Engineer: The target is ADP-ribosylation factor 5 isoform X1 from Octopus, possibly just one domain of it, and the binder is a 64-residue minibinder.

Target sequence: MGVPLSCRGGSGGHLLGGPSKVLMVGPTKAGKTHLLYSWLLGQQAVVSTHPTLEFNVEKIITRDGRIFLVWDISGCERFRPKRRHFLEGTQAIVFVIDSAKPLQLKLAKLDLWEILQENELKLCPLLVIANKQDSKESLPVENVSDEMGLSNIQDRMWSIIAISALETEGVDKALRELCRLLDEHRASMP

Starting binder: QTVEEVEEEEDEMEDKLFKDFMRKAVASRSQSDWDRYKNEFIAELIALRARFEVLLEEARRAEQ

Modelled complex:
């Protein structure tokens, strides 16, 4: 078990009997689906999503053998009455936002804070991904954090990172931060 | 059958479908197994939702 904690979830994680369920949410066109399939394929590629459903689900296996089952859900408000099935057993939340569209942050904030109130998601660690930092119009990560009110979160571990999902380094950084956050969360539980 | 009863039945059947899929997802060892289980789940969910849309419409009319 020589894997660094920041990327490590490896053998210790799989001893708990299965994949870690991850809920991926955020505004449309923020880059959720692109990030998911970049993790899956190990490349920056857009693949087709299922045309008749408003979600994607994929099994992501890290290089050190850690397994995530990631549910990429669009239109969360349309599915609210039946969200229980998507939410049950969630161990981490990944919220993806478009840093280059500051006018959308108000709606993203409302969406995020509603998600944080879901009973099935209580205490789940939160990773916020400020995507599209390759754009000249992107807000700095500190401004995104301020606009989203992240400093007011007191009931869970959270982290925010700035990436471009168009870049392999950004895609890898996001996955490493997810692993780090989940590990830190699990180490802090009584 | 009331709208509420139909909605409860739909929720129960979806719950079973999601749980069955999650069990298979944990057990999958190959890409082809994963692809098959995922495609079966998606097809079953689409069919189930289409069935219950009809049943809900019928129940709504009956409650008029």
């Amino acid at each position: 078990m020589g894997v660094p904690l920041s990327c490590r979830g490896g053998s210790g994680g799989h001893l708990l009997g299965g994949p870690s369920k991850v809920l991926m949410v955020g505004p449309t066109k923020a880059g959720k689906t692109h990030l998911l399939y970049s993790w899956l394929l190990g490349q920056q590629a857009v693949v087709s999503t299922h045309p008749t459903l408003e979600f994607n689900v994929e099994k992501i296996i890290t290089r050190d053998g850690r397994i995530f089952l990631v549910w990429d859900i669009s239109g969360c408000e349309r599915f609210r009455p039946k969200r229980r099935h998507f939410l049950e057993g969630t161990q981490a939340i990944v919220f993806v936002i478009d840093s280059a569209k500051p006018l959308q942050l108000k709606l993203a904030k409302l969406d995020l804070w509603e998600i944080l109130q879901e009973n099935e998601l209580k205490l789940c660690p939160l990773l916020v991904i400020a995507n599209k930092q390759d754009s000249k119009e992107s807000l700095p990560v500190e401004n995104v954090s301020d606009e989203m009110g992240l400093s007011n979160i007191q009931d869970r571990m959270w982290s925010i990172i700035a990436i471009s999902a168009l870049e392999t380094e950004g895609v890898d950084k996001a996955l490493r931060e997810l692993c780090r956050l989940l590990d830190e969360h699990r180490a802090s539980m009584p | 059958q009331t709208v509420e009863e139909v909605e409860e039945e739909e929720d129960e059947m979806e719950d079973k479908l999601f749980k069955d899929f999650m069990r298979k997802a944990v057990a999958s060892r190959s890409q082809s197994d994963w692809d098959r289980y995922k495609n079966e789940f998606i097809a079953e969910l689409i069919a189930l939702r289409a069935r219950f849309e009809v049943l809900l419409e019928e129940a709504r009319r009956a409650e008029q």

Where do they meet?

Analyst: Two binder helices lie across target strand residues including F55, V57, E58, K59, L69 and W71. Around these are the target's loop residues P19, H50 and L53, and a stretch from K82 to E88 rich in charges. Every structure and effect here comes from computational prediction, and none is measured.

Engineer: Take E to K at binder position 14 and D to E at 15, in the first helix. Does this variant retain less affinity than the starting design?

Analyst: Yes, it is predicted to retain less. Both positions still touch target H85, and 15 keeps its salt bridge to target R84, while binder W34 loses a hydrogen bond to target E58. A lysine may be unwelcome near this largely basic stretch, but the contacts don't single out either change.

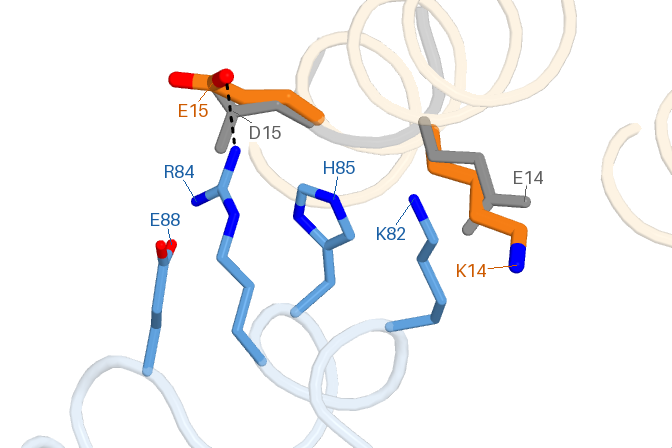
E to K at 14 and D to E at 15 near target K82, R84, H85 and E88, with old side chains gray, new ones orange and target residues blue. The close-ups each come from a single predicted structure, whose polar contacts are dashed; the text counts only contacts that most of the models share.

Engineer: Comment on whether F to Y at position 18, with W to F at 34 in the second helix, favours or disfavours binding.

Analyst: It favours binding in the prediction. Y18 keeps the ring against target W71 and H85, gives up F86, and adds hydrogen bonds to target K21 and the H85 backbone. F34 still lies against target E58, K59 and L69, without tryptophan's hydrogen bond. The new hydroxyl is a plausible source of the gain, though it isn't tested alone. This becomes the running best, and both changes carry forward.

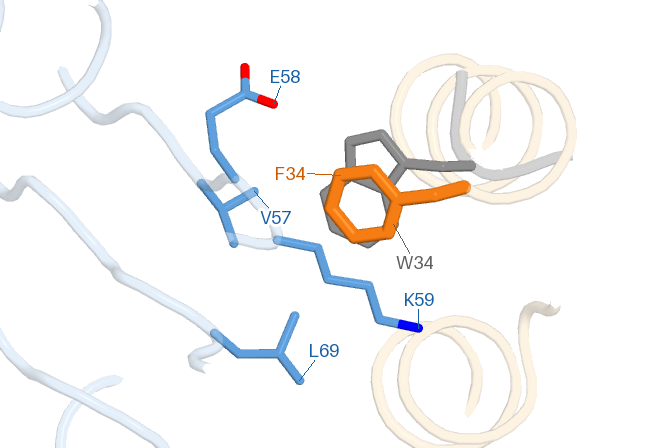
W to F at 34 beside target V57, E58, K59 and L69.

Engineer: How would E to Q at position 10, A to G at 27 and F to Y at 41 change the interaction?

Analyst: They are expected to weaken it. Binder positions 10 and 14 lose their salt bridges to target R80, while Y41 meets target F55 and W71 just as phenylalanine does. Position 27 makes no steady contact either way, but glycine can loosen a helix. Any of these could contribute.

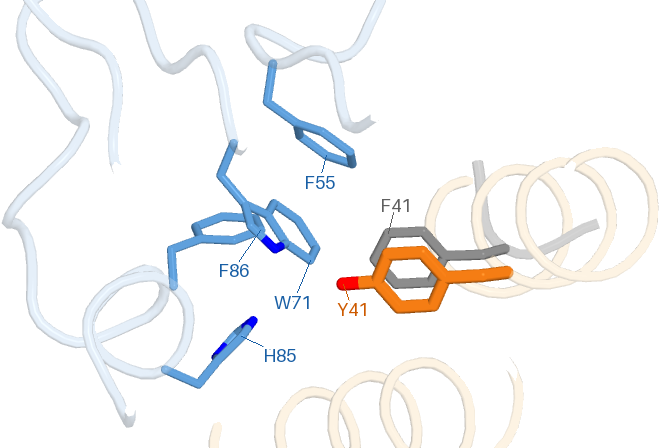
F to Y at 41 with target F55, W71, H85 and F86.

Engineer: How would you characterise the impact on the bound state of E to L at position 10, F to L at 41 and I to E at 42?

Analyst: The modelled bound state is greatly destabilised. L10 cannot pair with target R80. L41 only grazes target F55 and no longer reaches W71, and E42 loses target H50 while placing a charge against L53. Binder L45 and R49 also leave L53, so the second helix's hydrophobic packing seems to suffer broadly.

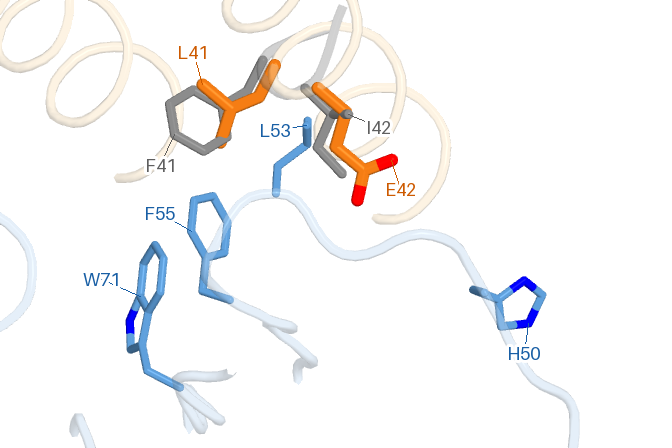
F to L at 41 and I to E at 42 near target H50, L53, F55 and W71.

Engineer: With K to R at position 19 and F to I at 21, does the variant retain less affinity than the running best?

Analyst: Yes, much less is predicted. Binder F21 rests against target V57 and W71, whereas the shorter, branched isoleucine holds neither, and binder F41 loses W71 too. Position 19 goes from sitting near the like charge of target R84 to having no steady partner. The missing ring looks the likelier cause.

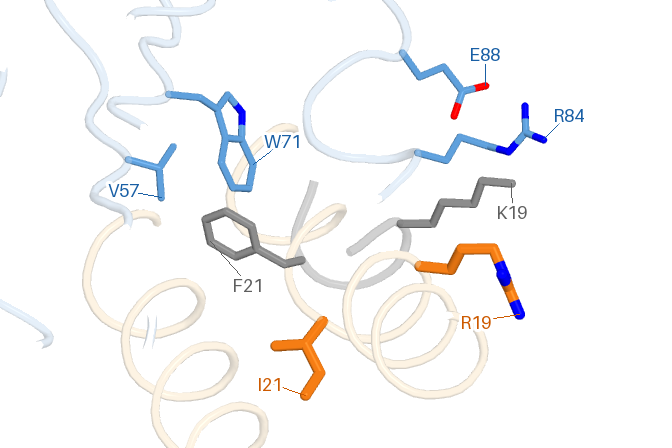
K to R at 19 and F to I at 21, with target V57, W71, R84 and E88.

Engineer: Do K to Q at position 19, S to I at 28 and F to K at 34 favour or disfavour binding?

Analyst: They strongly disfavour predicted binding. The variant has no reliable placement, so its contacts are unknown. In the running best, S28 in the binder's loop hydrogen bonds to target K59, and F34 lies against that lysine and L69. Removing the hydroxyl and putting a positive charge beside K59 could both hurt.

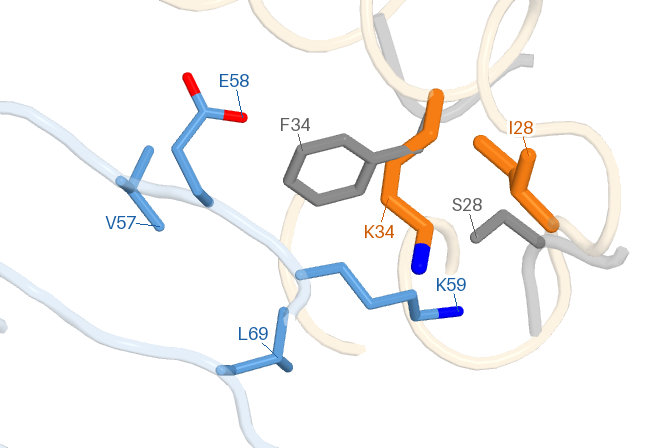
S to I at 28 and F to K at 34, laid onto the earlier design's pose beside target V57, E58, K59 and L69.

Engineer: What would A to L at position 25, V to D at 26 and I to Y at 42 do to the interaction?

Analyst: They would weaken it sharply, by prediction. L25 still touches target L69 but loses alanine's backbone hydrogen bond to K59, and D26 gives up target P19. Y42 adds contact with target F55 and V57, including a hydrogen bond to the V57 backbone, yet binder M22 leaves target W71 and the salt bridges to target R80 go. The larger side chains may shift how the helices sit.

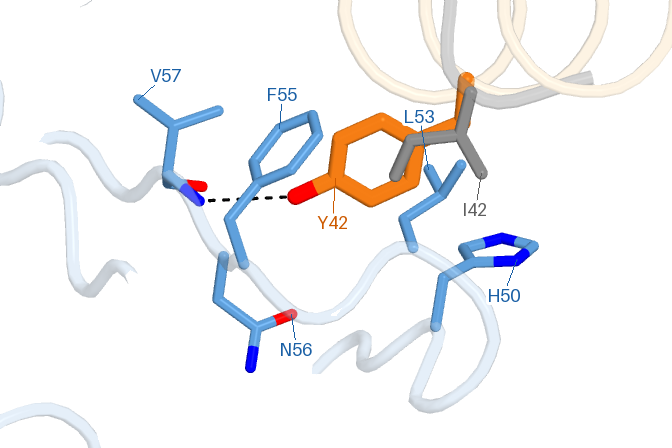
I to Y at 42 with target H50, L53, F55, N56 and V57.

Engineer: What is the impact on the bound state of V to A at position 26 and F to Y at 34?

Analyst: The computed bound state is essentially unaltered. Alanine still reaches target P19. Y34 keeps the ring's contacts with target E58, K59 and L69 and adds hydrogen bonding to the backbone at V57 and E58, perhaps merely replacing bonds to water. Neither change is kept.

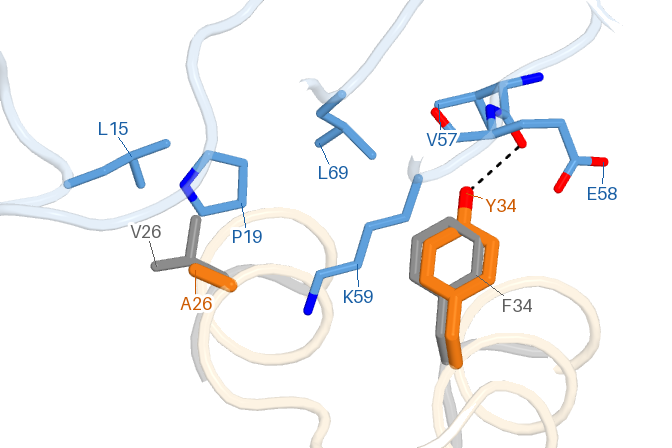
V to A at 26 and F to Y at 34 near target P19, V57, E58, K59 and L69.

Engineer: Does a variant with Y to S at position 18 and K to L at 38 retain less affinity than the running best?

Analyst: Yes, far less is predicted, and its position on the target is too uncertain to read contacts from. Serine is probably too short to cover target W71 and reach K21 as Y18 does. Leucine cannot reproduce the salt bridge from binder K38 to target E58. Either loss could matter.

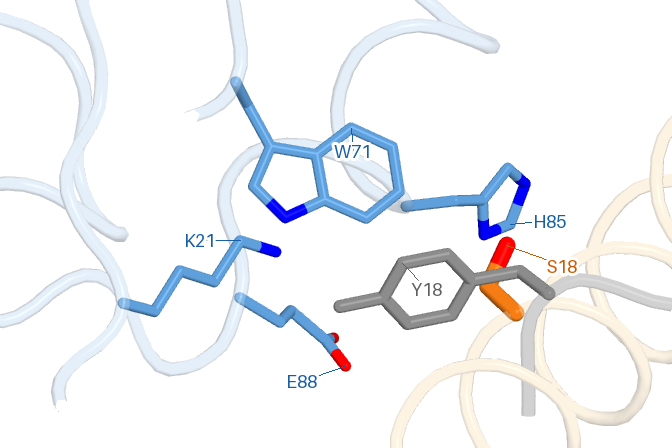
Y to S at 18 with target K21, W71, H85 and E88.

Engineer: Comment on whether E to D at position 10, V to A at 26 and L to Y at 45 favour or disfavour binding.

Analyst: They do neither, as modelled. A26 again touches target P19, and Y45 keeps target F55 while trading L53 for F86. Binder positions 10 and 14 lose their salt bridges to target R80, which suggests those are dispensable unless the tyrosine compensates. The running best stays.

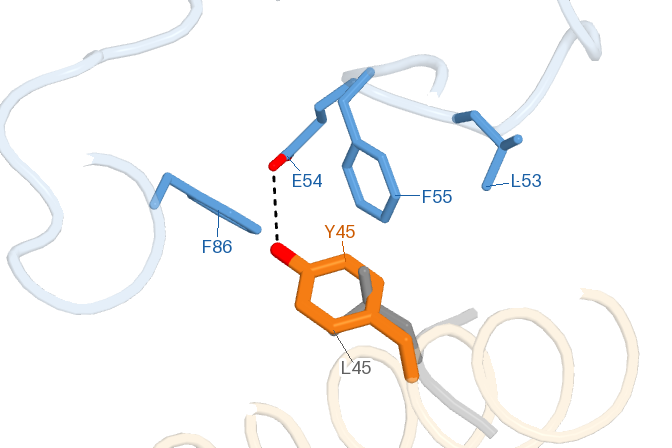
L to Y at 45 among target L53, E54, F55 and F86.

Engineer: How would K to E at position 38 and R to E at 49 change the interaction?

Analyst: They are predicted to weaken it greatly. Position 38 still touches target V57, but its salt bridge to target E58 becomes a meeting of like charges. Position 49 gives up target L53 and a salt bridge to E77, pairing with R78 instead. Repulsion at 38 is a reasonable suspect, though the two reversals aren't separated.

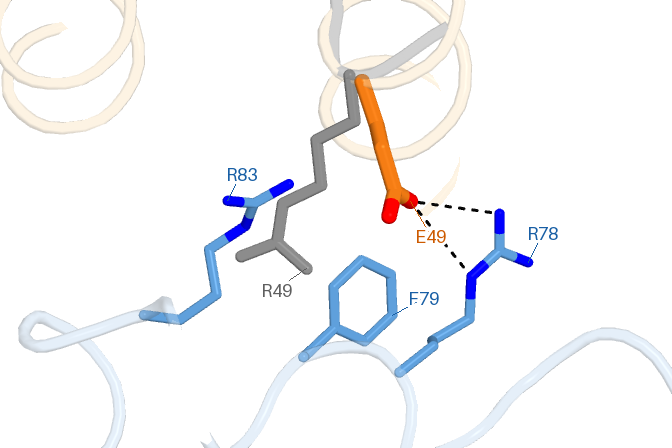
R to E at 49, with the old binder laid onto the new pose, near target R78, F79 and R83.

Engineer: How would you characterise the bound state with K to R at position 19 and I to M at 42?

Analyst: It is predicted to be about as stable as before. R19 again has no steady partner, and flexible methionine keeps target H50 and L53 while adding F55. Neither change is kept. Arginine's apparent harmlessness here points further to isoleucine at 21 as the trouble in the earlier pairing.

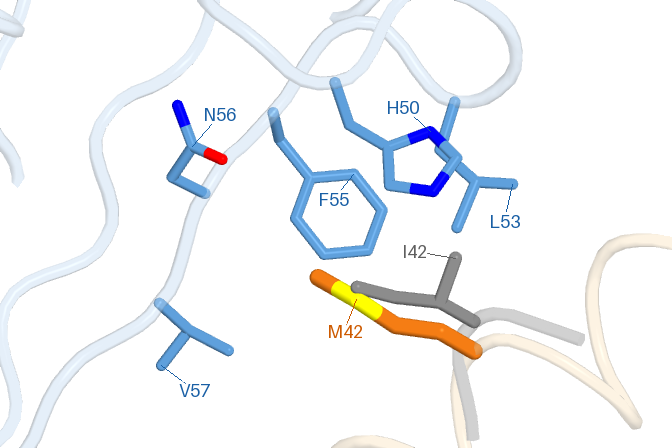
I to M at 42 beside target H50, L53, F55, N56 and V57.

Engineer: With D to M at position 15, K to R at 19 and D to Q at 35, does the variant retain less affinity than the running best?

Analyst: No, it is predicted to hold more. Binder D15 sits near target E88 and binder D35 near target E58, both like-charge pairs. Now M15 rests against target H85, Q35 hydrogen bonds to E58, and R19 forms a salt bridge with E88. Binder Q31 and K38 also gain hydrogen bonds to the target backbone. Removing the acid at 15 may be what lets arginine find E88, though no change can take sole credit. All three carry forward as the new running best.

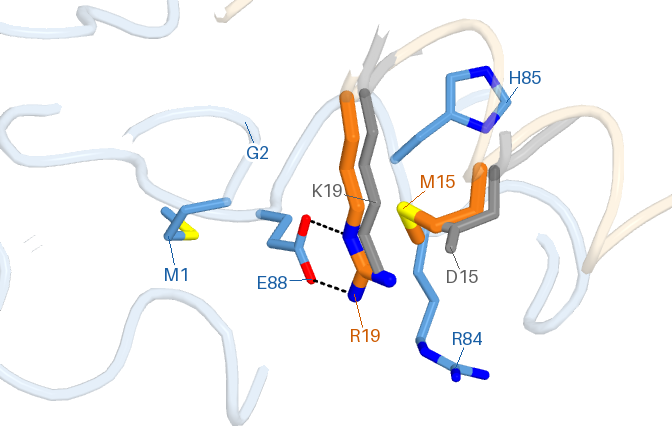
D to M at 15 and K to R at 19 near target R84, H85 and E88.

Engineer: Do D to G at position 11 and F to Q at 41 favour or disfavour binding?

Analyst: They heavily disfavour it in the model. G11 loses target K82, and Q41 holds neither target F55 nor W71. Binder I46 and R49 also come away from target L53. This resembles the variant with leucine at 41, suggesting that a ring there seats the second helix, although glycine may also unsettle the first.

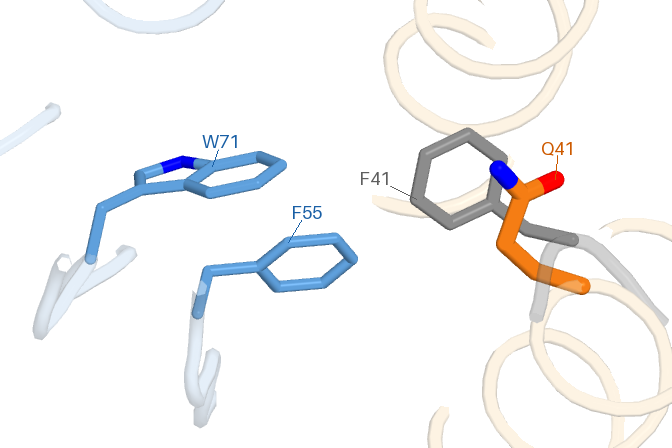
F to Q at 41 with target F55 and W71.

Engineer: How would M to L at position 15 and F to Y at 41 change the interaction?

Analyst: They likely wouldn't change it, by prediction. Leucine meets target H85 as methionine does, and tyrosine keeps target F55 and W71. Either ring seems acceptable at 41, so the earlier loss with Y41 more probably comes from position 10 or 27. Neither change is kept.

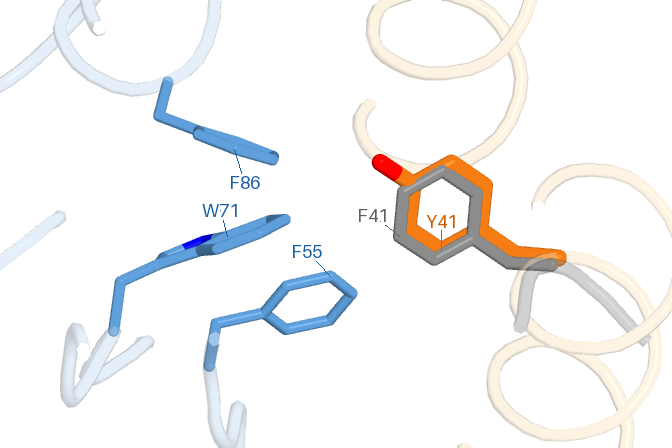
F to Y at 41 beside target F55, W71 and F86.

Engineer: What impact do V to T at position 26, Q to N at 35 and I to F at 42 have on the bound state?

Analyst: The predicted bound state is destabilised. T26 keeps target P19, but the shorter N35 loses the hydrogen bond to target E58. F42 spreads from target L53 onto H50, F55 and V57, yet the variant still does worse. Lost reach at 35 or excess bulk at 42 could explain it.

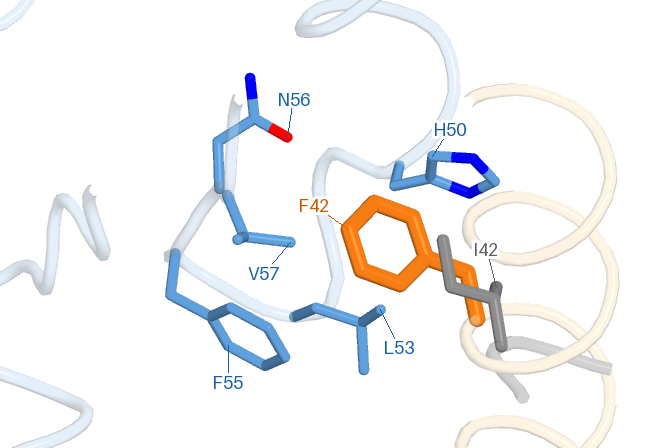
I to F at 42 with target H50, L53, F55, N56 and V57.

Engineer: With A to L at position 25 and I to Y at 42, does the variant retain less affinity than the running best?

Analyst: Yes, it is predicted to retain far less. Y42 again covers more of the target and hydrogen bonds to its V57 backbone, while L25 again loses the backbone bond to target K59. Binder F34 also leaves target L69. This pair evidently suffers even without aspartate at 26, but its two changes are never tried apart.

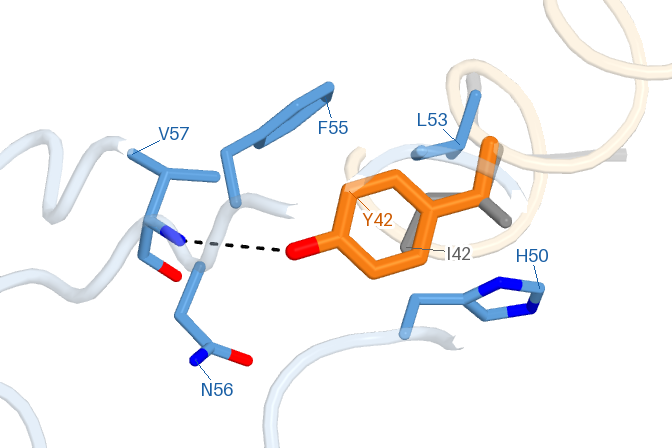
I to Y at 42 among target H50, L53, F55, N56 and V57.

Engineer: Which design is best overall?

Analyst: The one with D to M at position 15, F to Y at 18, K to R at 19, W to F at 34 and D to Q at 35. It is predicted to bind far better than the start, with a confidently modelled interface.

Final binder: QTVEEVEEEEDEMEMKLYRDFMRKAVASRSQSDFQRYKNEFIAELIALRARFEVLLEEARRAEQ

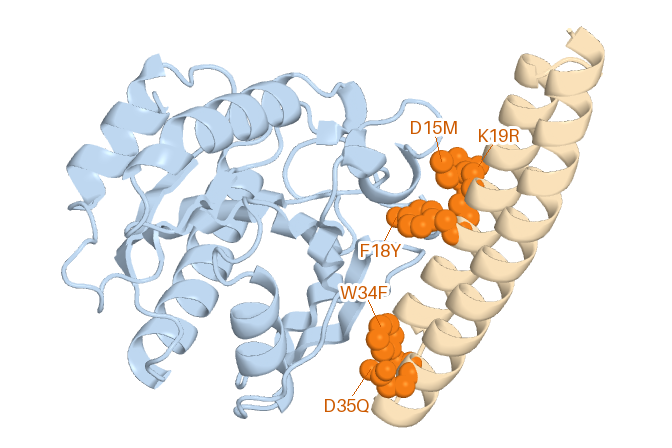
The whole final complex, with the target pale blue, the binder pale orange and the side chains that differ from the start as orange spheres.

Engineer: So what does this target want from a binder?

Analyst: The predictions favour aromatic rings at binder positions 18, 21 and 41 around target W71, with the one at 21 also covering V57 and the one at 41 covering F55. Tyrosine at 18 can add a hydrogen bond to target K21. Near target K59 and L69, they favour phenylalanine or tyrosine at 34, with alanine at 25 and serine at 28 preserving hydrogen bonds to K59. Isoleucine or methionine at 42 suits target L53.

Around the target's acids, they favour lysine at 38 and glutamine at 35 for E58, and arginine at 19 for E88, with methionine or leucine at 15 against target H85. They argue against acids facing E58 or E88, losing the aromatic rings, and combining bulky side chains at 25 and 42, even when that adds contacts. Since every variant carries several changes, these preferences remain inferences.